User: I'm looking at a nanobody (a VHH, 125 residues) meant to bind a DUF115 domain-containing protein from Actinomycetes. These are the two chains, each numbered straight along the sequence as shown.
Target: MEVNDFYWYSRQITDQLAPKISPKYRPIVLASGGAGAWDLAIPILVGALSKEDVVITTAEKDALRELMEFRREPLTYLEQIRTSD
Starting nanobody: QVQLQESGGGLVQAGGSLRLSCAASGHTPSILRIGWFRQAPGKEREFVGAIIILFDTTSYADSVKDRFTISRDNAKNTVYLEMNNLKPEDTAVYYCAAIRRISTIRTSASDYNYWGQGTQVTVSS

Folding the sequences together gives this model.
Amino acid sequence: MEVNDFYWYSRQITDQLAPKISPKYRPIVLASGGAGAWDLAIPILVGALSKEDVVITTAEKDALRELMEFRREPLTYLEQIRTSD
Amino acid sequence: QVQLQESGGGLVQAGGSLRLSCAASGHTPSILRIGWFRQAPGKEREFVGAIIILFDTTSYADSVKDRFTISRDNAKNTVYLEMNNLKPEDTAVYYCAAIRRISTIRTSASDYNYWGQGTQVTVSS
Repeated sequence: MEVNDFYWYSRQITDQLAPKISPKYRPIVLASGGAGAWDLAIPILVGALSKEDVVITTAEKDALRELMEFRREPLTYLEQIRTSD
Repeated sequence: QVQLQESGGGLVQAGGSLRLSCAASGHTPSILRIGWFRQAPGKEREFVGAIIILFDTTSYADSVKDRFTISRDNAKNTVYLEMNNLKPEDTAVYYCAAIRRISTIRTSASDYNYWGQGTQVTVSS
């Protein structure tokens, strides 16, 4: 994965998943992404999905895992997220 | 691992239509990107189009834009290449391919990790 891939996918997956988290976390995720700080936005999104027990698809979880691994972020919260399929 | 199988090739008259299928099996929930390539006799393998399945994002080579459409069936884990207004120069072996890692659309065959065996499309004049 190249840096441009990271930014592009981070924006796409955030646009797709941010509507599923509450107003408690959504503005923080969107503000971080809007500032171009995807290295902050993605871990915050993952934490919110985990804390709010949001169910996502396996494909979405796998994409988030690759993004987190690219940044060398811990996967603890990500792996707790349940998948619908 | 990911296994890809193309089907739907055959002989068609110029101006006709054909739909190719690419069925993915194995660890398919992690397949996020499917590309279509083609190779005519004596030529190099050429990019046709691709889809990022997670976002339904598609891109096409200029030579096939507006004539070919890539779509998917989530329930069948299958990607389609719908080819319309076919021309003799579209005659080739068509391959589907997949990238193991997430990425934007890639047009180089060397970026694809998994390949099907190919299906022949022949367009008669």
How does the starting design sit on the target?

Advisor: Mostly against target helices, along a face containing Asp5, Trp8, Tyr9, Gln12, Ile13, Gln16, Ala59, Glu60, Asp62, Ala63 and Glu66, with Met1 and Glu2 at the edge. That face mixes greasy and aromatic surface with several acids. From the binder's CDR2, Phe55 lies against Trp8, Tyr9, Gln12, Ile13 and Gln16, Ile52 against Trp8, and Leu54 against Ala59 and Glu60. From CDR3, Ile102 covers Met1, Tyr9, Ala63, Glu66 and Leu67, Thr104 hydrogen-bonds to Asp5, and Arg106 forms a salt bridge with Asp5. In CDR1, Pro29 touches the target's Thr58. Structures and binding effects alike are a model's plausible guesses; nothing here has been measured.

User: The first step makes three changes together: Leu54His and Thr57Met in CDR2, and Ser103Ala in CDR3. Is that a gain or a loss for binding, in your view?

Advisor: Seemingly a loss, by prediction. Leu54 had covered the target's Ala59 and Glu60, Thr57 had only grazed Trp8, and the backbone of Ser103 had hydrogen-bonded to Tyr9. The variant isn't placed reliably, so there are no new contacts to compare. Histidine is more polar than leucine and may suit the Ala59 side less well, but the three changes can't be separated. The starting design remains the current lead.

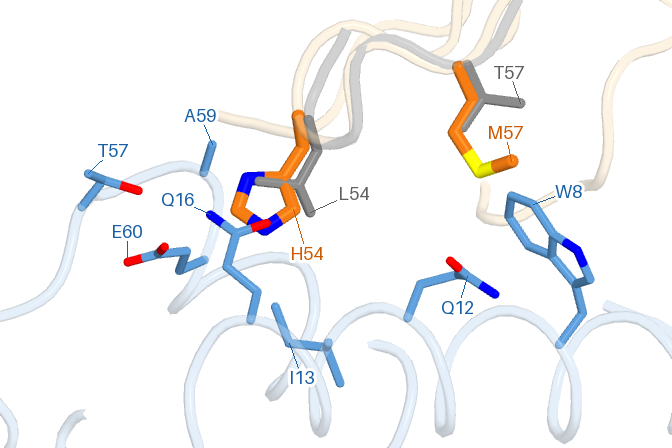
Leu54His and Thr57Met, with the old side chains in gray, the new ones in orange and target residues including Trp8, Ala59 and Glu60 in blue. Each close-up shows one of several predicted models, with close polar atoms joined by dashes; a bond that most other predictions lack is treated as absent in the text.

User: Next, Leu32Phe in CDR1, Phe55Gly in CDR2 and Ile102His in CDR3. True or false: compared with the current lead, this changes binding very little?

Advisor: False; binding is predicted to deteriorate. Phe55 and Ile102 both had broad contact, Phe55 reaching from Trp8 to Gln16 and Ile102 lying over Met1, Tyr9, Ala63, Glu66 and Leu67. Leu32 had no steady contact. Glycine has no side chain with which to replace the phenylalanine ring, a likely part of the cost, though the steps so far don't isolate it. The lead is unchanged.

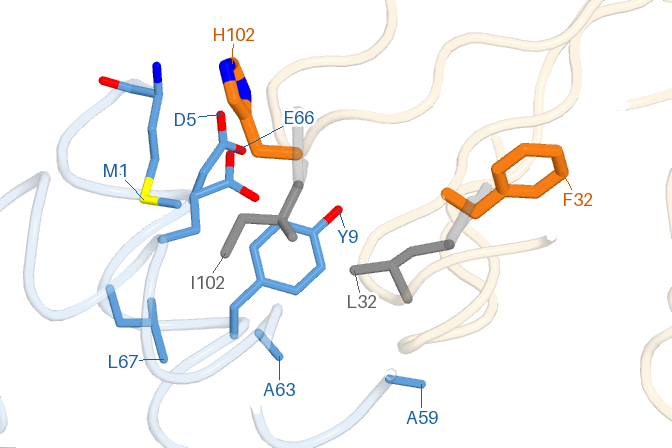
Leu32Phe and Ile102His, shown with target residues including Tyr9, Ala63 and Glu66.

User: Now a single change in CDR1, Pro29Asp. A colleague thinks it binds more poorly than the current lead. Is that so?

Advisor: Yes, the prediction sides with your colleague. Pro29 had rested on the target's Thr58, and with aspartate the model no longer settles on a dependable arrangement. Aspartate brings a negative charge to a target face already rich in acids, which may be unhelpful. Pro29 stays.

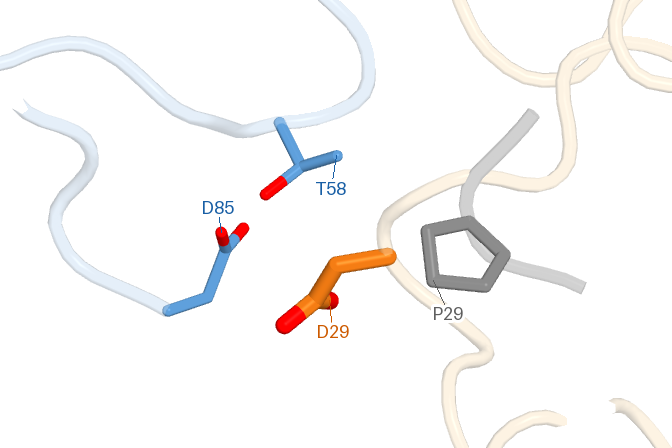
Pro29Asp, shown with the target's Thr58 and Asp85.

User: Then Phe55His, on its own. Does the binder hold the target more or less avidly?

Advisor: Less avidly, it seems, going by the prediction. Phe55 had touched Trp8, Tyr9, Gln12, Ile13 and Gln16, more target residues than any other CDR2 side chain. Histidine is also aromatic, but smaller and more polar, so it probably makes a poorer match for this largely greasy patch. No trustworthy contacts are available for the variant, and Phe55 is kept.

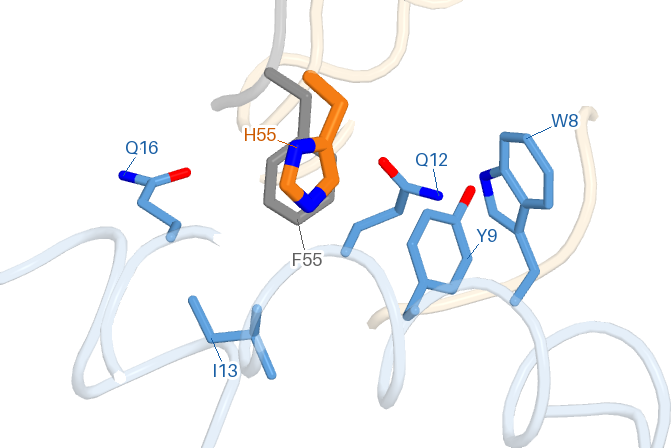
Phe55His, shown with the target's Trp8, Tyr9, Gln12, Ile13 and Gln16.

User: What about Ile52Leu, also in CDR2? Gain or loss?

Advisor: Seemingly a loss, as predicted. Ile52 had lain against the target's Trp8. Leucine is just as greasy and the same size, so hydrophobicity alone doesn't account for the result; the different branching of the side chain may matter. The model gives no firm placement that would settle it. Ile52 remains in the lead.

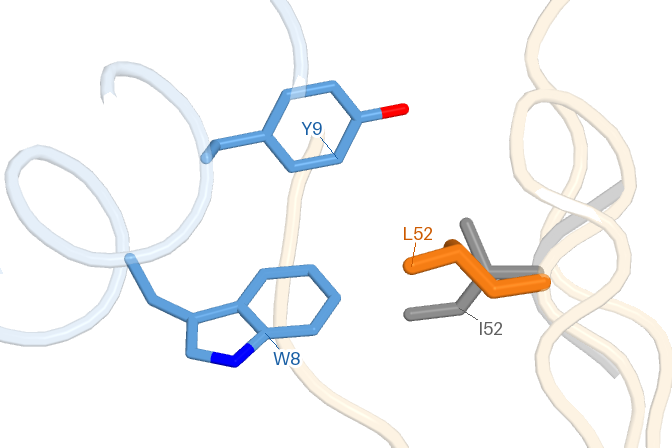
Ile52Leu, shown with the target's Trp8 and Tyr9.

User: Moving to CDR3, the next step is Thr104Tyr. True or false: it makes very little difference to binding?

Advisor: False; the predicted binding gets worse. Thr104 had hydrogen-bonded to Asp5, through its backbone as well as separately, and had also touched Trp8. Tyrosine is much bulkier, and may not fit where threonine did. The variant's own contacts can't be read with any confidence, so that remains an inference. Thr104 stays in the lead.

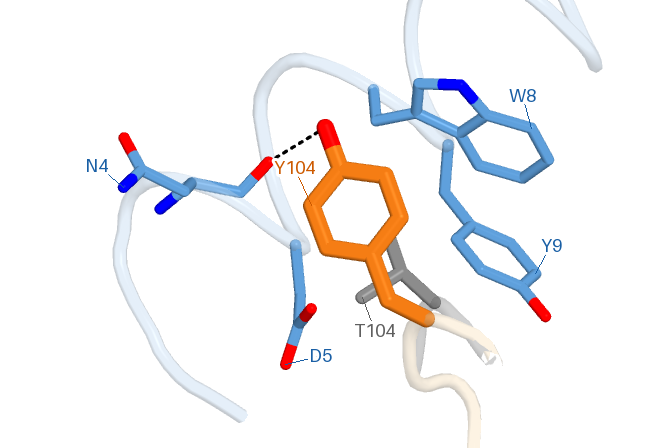
Thr104Tyr, shown with target residues including Asp5, Trp8 and Tyr9.

User: Arg101Ser, again in CDR3. Would it bind more poorly than the current lead, as my colleague expects?

Advisor: Your colleague's expectation matches the prediction: it binds more poorly. Arg101 had made only slight contact with the target's Glu66, so little direct contact was at stake. Serine does remove a positive charge near an acid, which may contribute. With the variant's position uncertain, that can't be checked, and Arg101 is retained.

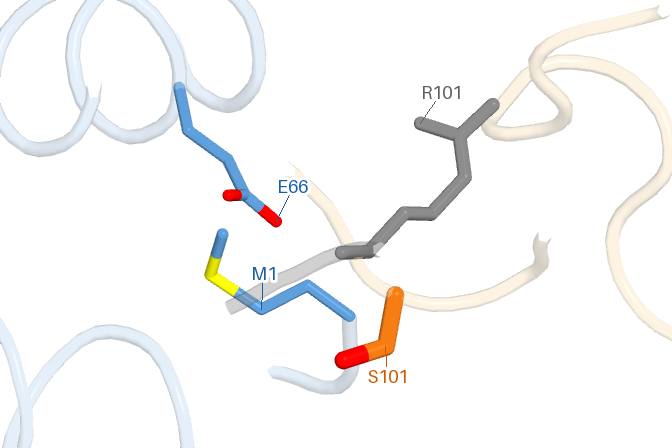
Arg101Ser, shown with the target's Met1 and Glu66.

User: And Arg106Gly, a little further along CDR3? More avid or less?

Advisor: Less avid, it seems, in the model's estimate. Arg106 had formed a salt bridge with the target's Asp5. Glycine has neither charge nor side chain, so that bridge cannot form, which is a likely reason for the loss. The lead keeps Arg106.

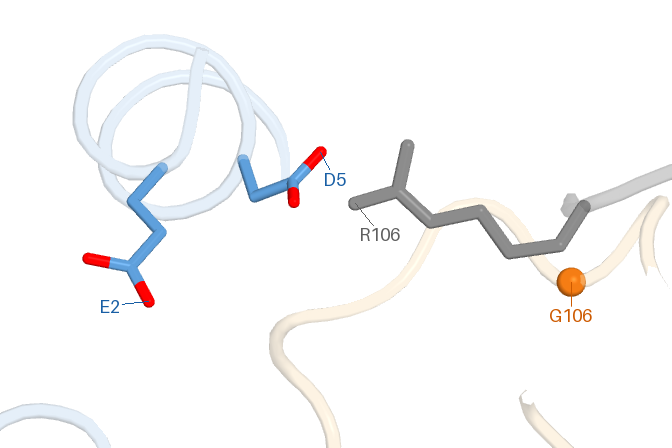
Arg106Gly, shown with the target's Glu2 and Asp5.

User: Back to position 52, this time with Ile52Val. A gain or a loss?

Advisor: Seemingly a gain; binding is predicted to improve. Val52 touches the target's Tyr9 where Ile52 had touched Trp8. Elsewhere, Leu32 now meets Asp62, Arg100 forms a salt bridge with Asp62, and Arg101 lies against Glu66. In exchange, Phe55 loses Trp8 and Gln16, and the backbone of Ser103 loses its hydrogen bond to Tyr9. Valine is slightly smaller, which may let the binder settle differently. The change is carried forward, so the current lead now has Val52.

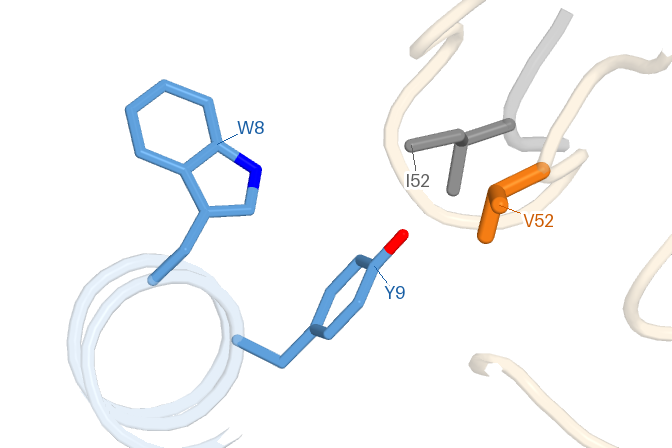
Ile52Val, shown with the target's Trp8 and Tyr9.

User: On that lead, three changes together: Ser30Gly in CDR1, with Leu54Pro and Phe55Leu in CDR2. True or false: binding barely changes?

Advisor: False; binding is predicted to deteriorate badly. Leu54 had covered Ala59 and Glu60, Phe55 had touched Tyr9, Gln12 and Ile13, and Ser30 had just reached Asp62. Leucine is greasy but lacks phenylalanine's aromatic ring, a possible factor, yet this step can't say which change does the harm. No reliable new contacts emerge. The lead stands.

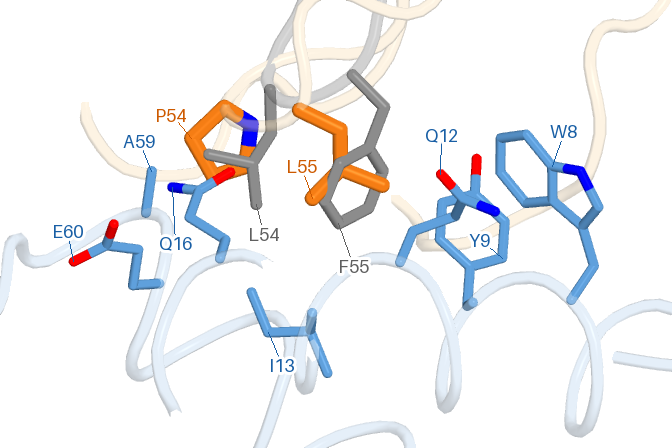
Leu54Pro and Phe55Leu, shown with target residues including Tyr9, Gln12, Ala59 and Glu60.

User: Next is Ile102Tyr alone, in CDR3. My colleague thinks it weakens binding against the current lead. Does it?

Advisor: Yes, and by a large margin, according to the prediction. Ile102 had lain over Met1, Tyr9, Ala63, Glu66 and Leu67, while its backbone hydrogen-bonded to Tyr9 and Glu66. Tyrosine is larger and carries a polar hydroxyl, so it may not fit the isoleucine's place in this version of the binder. The variant's placement is too uncertain to confirm that. Ile102 stays.

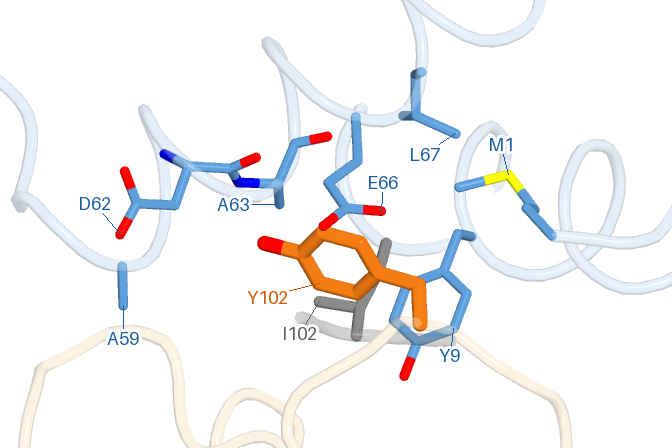
Ile102Tyr, shown with target residues including Tyr9, Ala63, Glu66 and Leu67.

User: Then a small one in CDR1, Ser30Ala. Does the binder become more or less avid?

Advisor: Much less avid, it seems, on the model's estimate. The size of that drop is hard to explain: Ser30 had only brushed the target's Asp62. Alanine removes a polar hydroxyl, but the contacts don't show why that should cost so much, and the variant has no dependable placement to consult. Ser30 is kept.

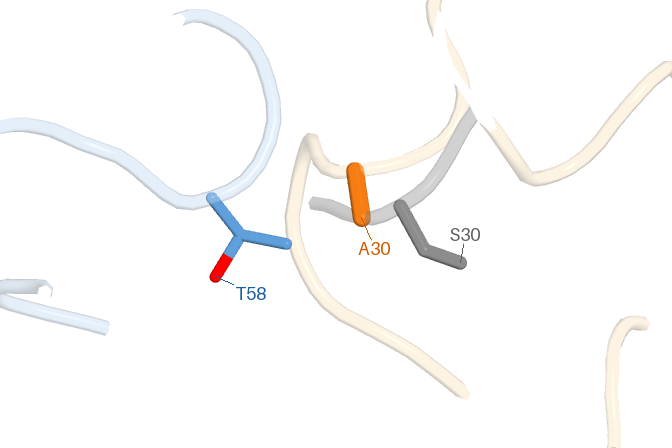
Ser30Ala, laid onto the earlier design's pose and shown with the target's Thr58.

User: Leu54Pro came up earlier in a group. What about it alone: gain or loss?

Advisor: Seemingly neither; the prediction is a wash. Pro54 still covers the target's Ala59 and Glu60, just as Leu54 did. Around it, Arg33 gains a hydrogen bond to Tyr9, while Arg100 loses its salt bridge with Asp62 and Ile105 loses contact with Glu2. Both side chains are nonpolar, which may be enough at this spot. With no clear advantage, the change isn't carried forward, and Leu54 remains.

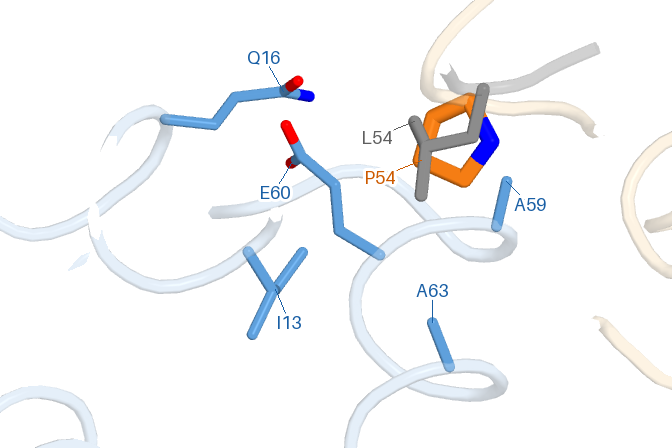
Leu54Pro, shown with target residues including Ile13, Ala59 and Glu60.

User: Now Leu32Lys, in CDR1. True or false: it changes binding very little?

Advisor: False; binding is predicted to improve greatly. Leu32 had lain against the target's Ala59 and Asp62. Lys32 forms salt bridges with Asp62 and Glu66 and also touches Ala63. A positive charge suits this acidic patch, a likely reason for the gain. There are trades: Arg100 and Arg101 lose their salt bridges with Asp62 and Glu66, and Val52 moves from Tyr9 to Trp8, while Pro29 regains Thr58 and Leu54 reaches Ile13. The current lead now carries Lys32 and Val52.

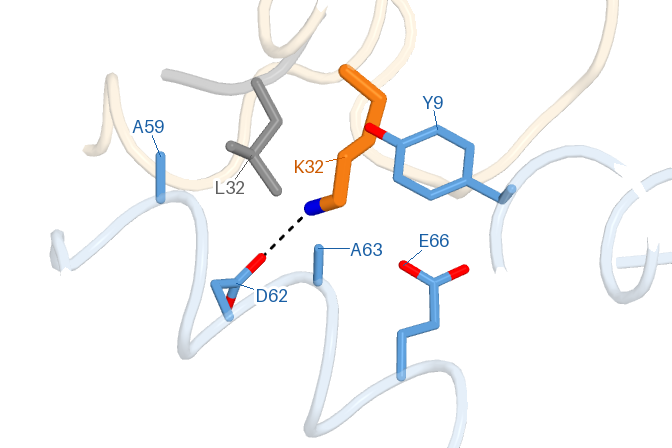
Leu32Lys, shown with target residues including Ala59, Asp62, Ala63 and Glu66.

User: Three changes next: Arg33Asn in CDR1, with Ile102Tyr and Thr104Gly in CDR3. Does this bind more poorly than the current lead, as my colleague believes?

Advisor: No, it is predicted to bind more strongly. Tyr102 keeps Met1, Tyr9, Ala63 and Glu66, though not every contact Ile102 had. Gly104 keeps the backbone hydrogen bond to Asp5 but gives up the other one and the contact with Trp8. Position 33 has no steady contact before or after. Val52 now touches Tyr9 as well as Trp8, while Lys32 loses its salt bridge with Asp62 and its contact with Ala63. Glycine's small size may make room nearby, but the gain belongs to the group. All three changes join Lys32 and Val52 in the lead.

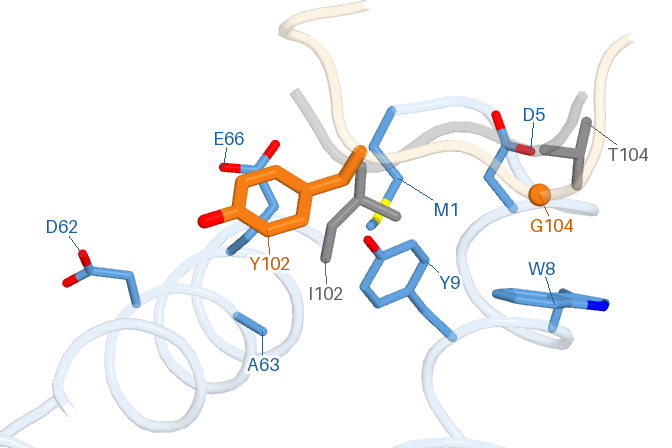
Ile102Tyr and Thr104Gly, shown with target residues including Asp5, Trp8, Tyr9 and Glu66.

User: Position 52 once more: Val52Met. More avid or less?

Advisor: Much less avid, it seems, by prediction, and the contacts don't explain it. Met52 still touches Trp8 and Tyr9, Tyr102 gains a hydrogen bond to the backbone of Ala63, and the backbone of Ser103 gains one to Tyr9. Methionine is longer and more flexible than valine, which may carry a cost that a contact list misses. Val52 stays.

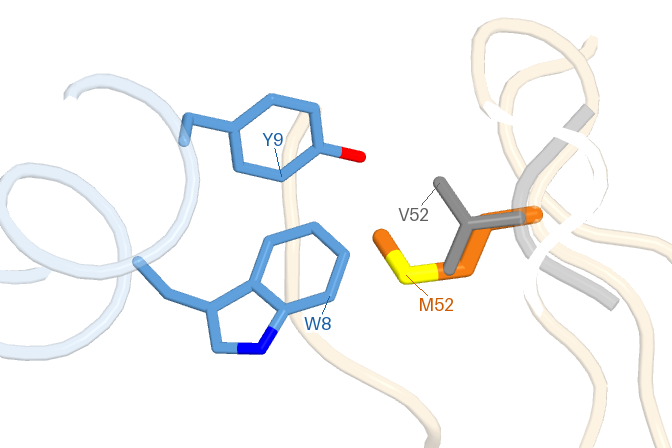
Val52Met, shown with the target's Trp8 and Tyr9.

User: Tyr102Phe, which only takes off the hydroxyl. Gain or loss?

Advisor: Seemingly neither; predicted binding is about level. Phe102 keeps Met1, Tyr9, Ala63 and Glu66 and adds Asp62. The aromatic ring is common to both, so the hydroxyl probably contributes little here. The lead retains Tyr102.

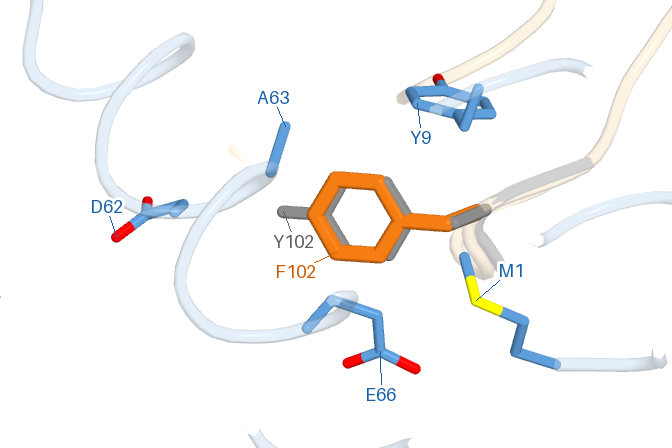
Tyr102Phe, shown with target residues including Met1, Tyr9, Asp62 and Glu66.

User: Another group: Lys32Arg in CDR1, with Tyr102Ile and Gly104Arg in CDR3. True or false: little changes?

Advisor: False; the prediction is for weaker binding, even though the contacts look richer. Arg32 forms a salt bridge with Glu66 and touches Ala63, where Lys32 had only grazed Tyr9. Ile102 adds Leu67 and a backbone hydrogen bond to Glu66. Arg104 forms a salt bridge with Asp5 and reaches Asn4 and Trp8. Val52 does lose Tyr9, but that hardly settles the matter, and the changes can't be told apart. None is carried forward.

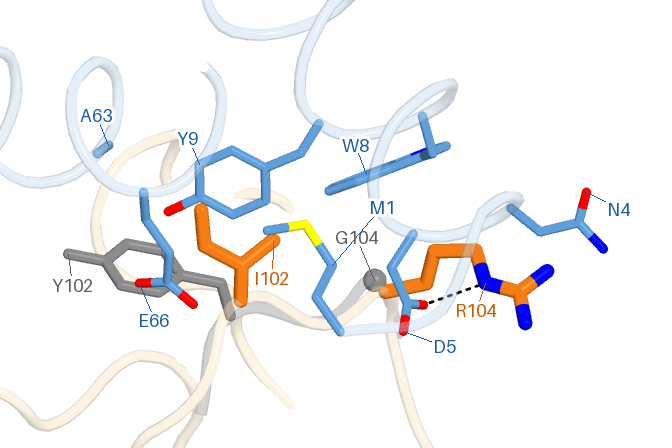
Tyr102Ile and Gly104Arg, shown with target residues including Asp5, Trp8, Tyr9 and Glu66.

User: Finally, Phe55His again, now on this lead. Is it poorer, as my colleague thinks?

Advisor: Yes, far poorer, the model suggests. Phe55 had again been touching Trp8, Tyr9, Gln12, Ile13 and Gln16. As before, histidine's smaller, more polar ring is a plausible reason, and again its contacts can't be read reliably. Phe55 stays.

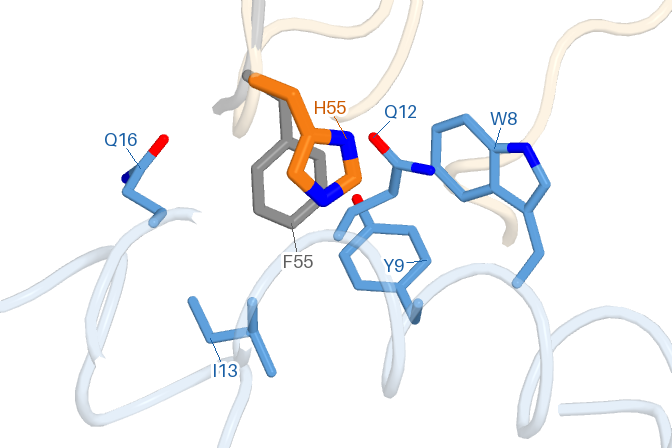
Phe55His, laid onto the earlier design's pose and shown with the target's Trp8, Tyr9, Gln12, Ile13 and Gln16.

User: So which design comes out on top?

Advisor: The one with Lys32, Asn33, Val52, Tyr102 and Gly104, predicted to bind far better than the starting design.
Final nanobody: QVQLQESGGGLVQAGGSLRLSCAASGHTPSIKNIGWFRQAPGKEREFVGAIVILFDTTSYADSVKDRFTISRDNAKNTVYLEMNNLKPEDTAVYYCAAIRRYSGIRTSASDYNYWGQGTQVTVSS

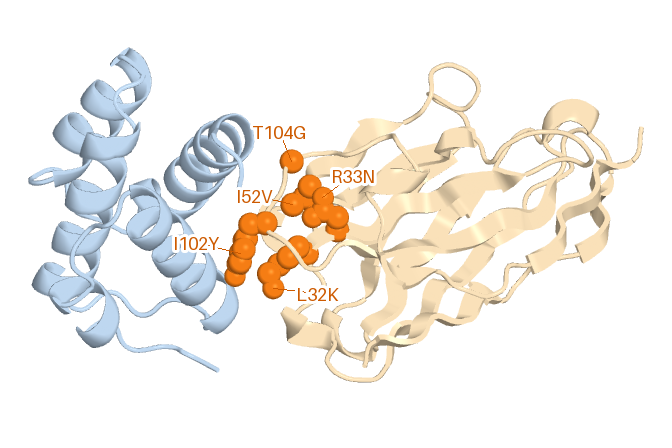
The whole final complex, with the target in pale blue, the binder in pale orange and the side chains that differ from the start as orange spheres.

User: What does this target want from a binder, then?

Advisor: The predictions favor a large aromatic side chain at 55, lying across Trp8, Tyr9, Gln12, Ile13 and Gln16. Phenylalanine is the best seen; histidine fails there twice on its own, and glycine and leucine appear only in losing groups. Position 52, facing Trp8 and Tyr9, favors compact valine over isoleucine, and leucine and methionine do worse in the versions where they are tried. Position 54 needs something nonpolar against Ala59 and Glu60, and leucine and proline serve about equally.

For the acids, keep Arg106 opposite Asp5. Lysine at 32 helps greatly when introduced near Asp62 and Glu66, although its salt bridges are no longer evident in the final design, so its later role is less clear.

Position 102 depends on its surroundings. Tyrosine alone is harmful in an earlier lead, yet belongs to a winning group later, where phenylalanine does as well. At 104, tyrosine hurts the starting design, while glycine comes in with that same winning group and keeps the backbone link to Asp5; its own share is unknown.

As for what to avoid, the predictions speak against aspartate at 29, alanine at 30 and serine at 101, even where the direct contacts are slight. They also warn against counting contacts: Val52Met keeps its neighbors and still falls far behind.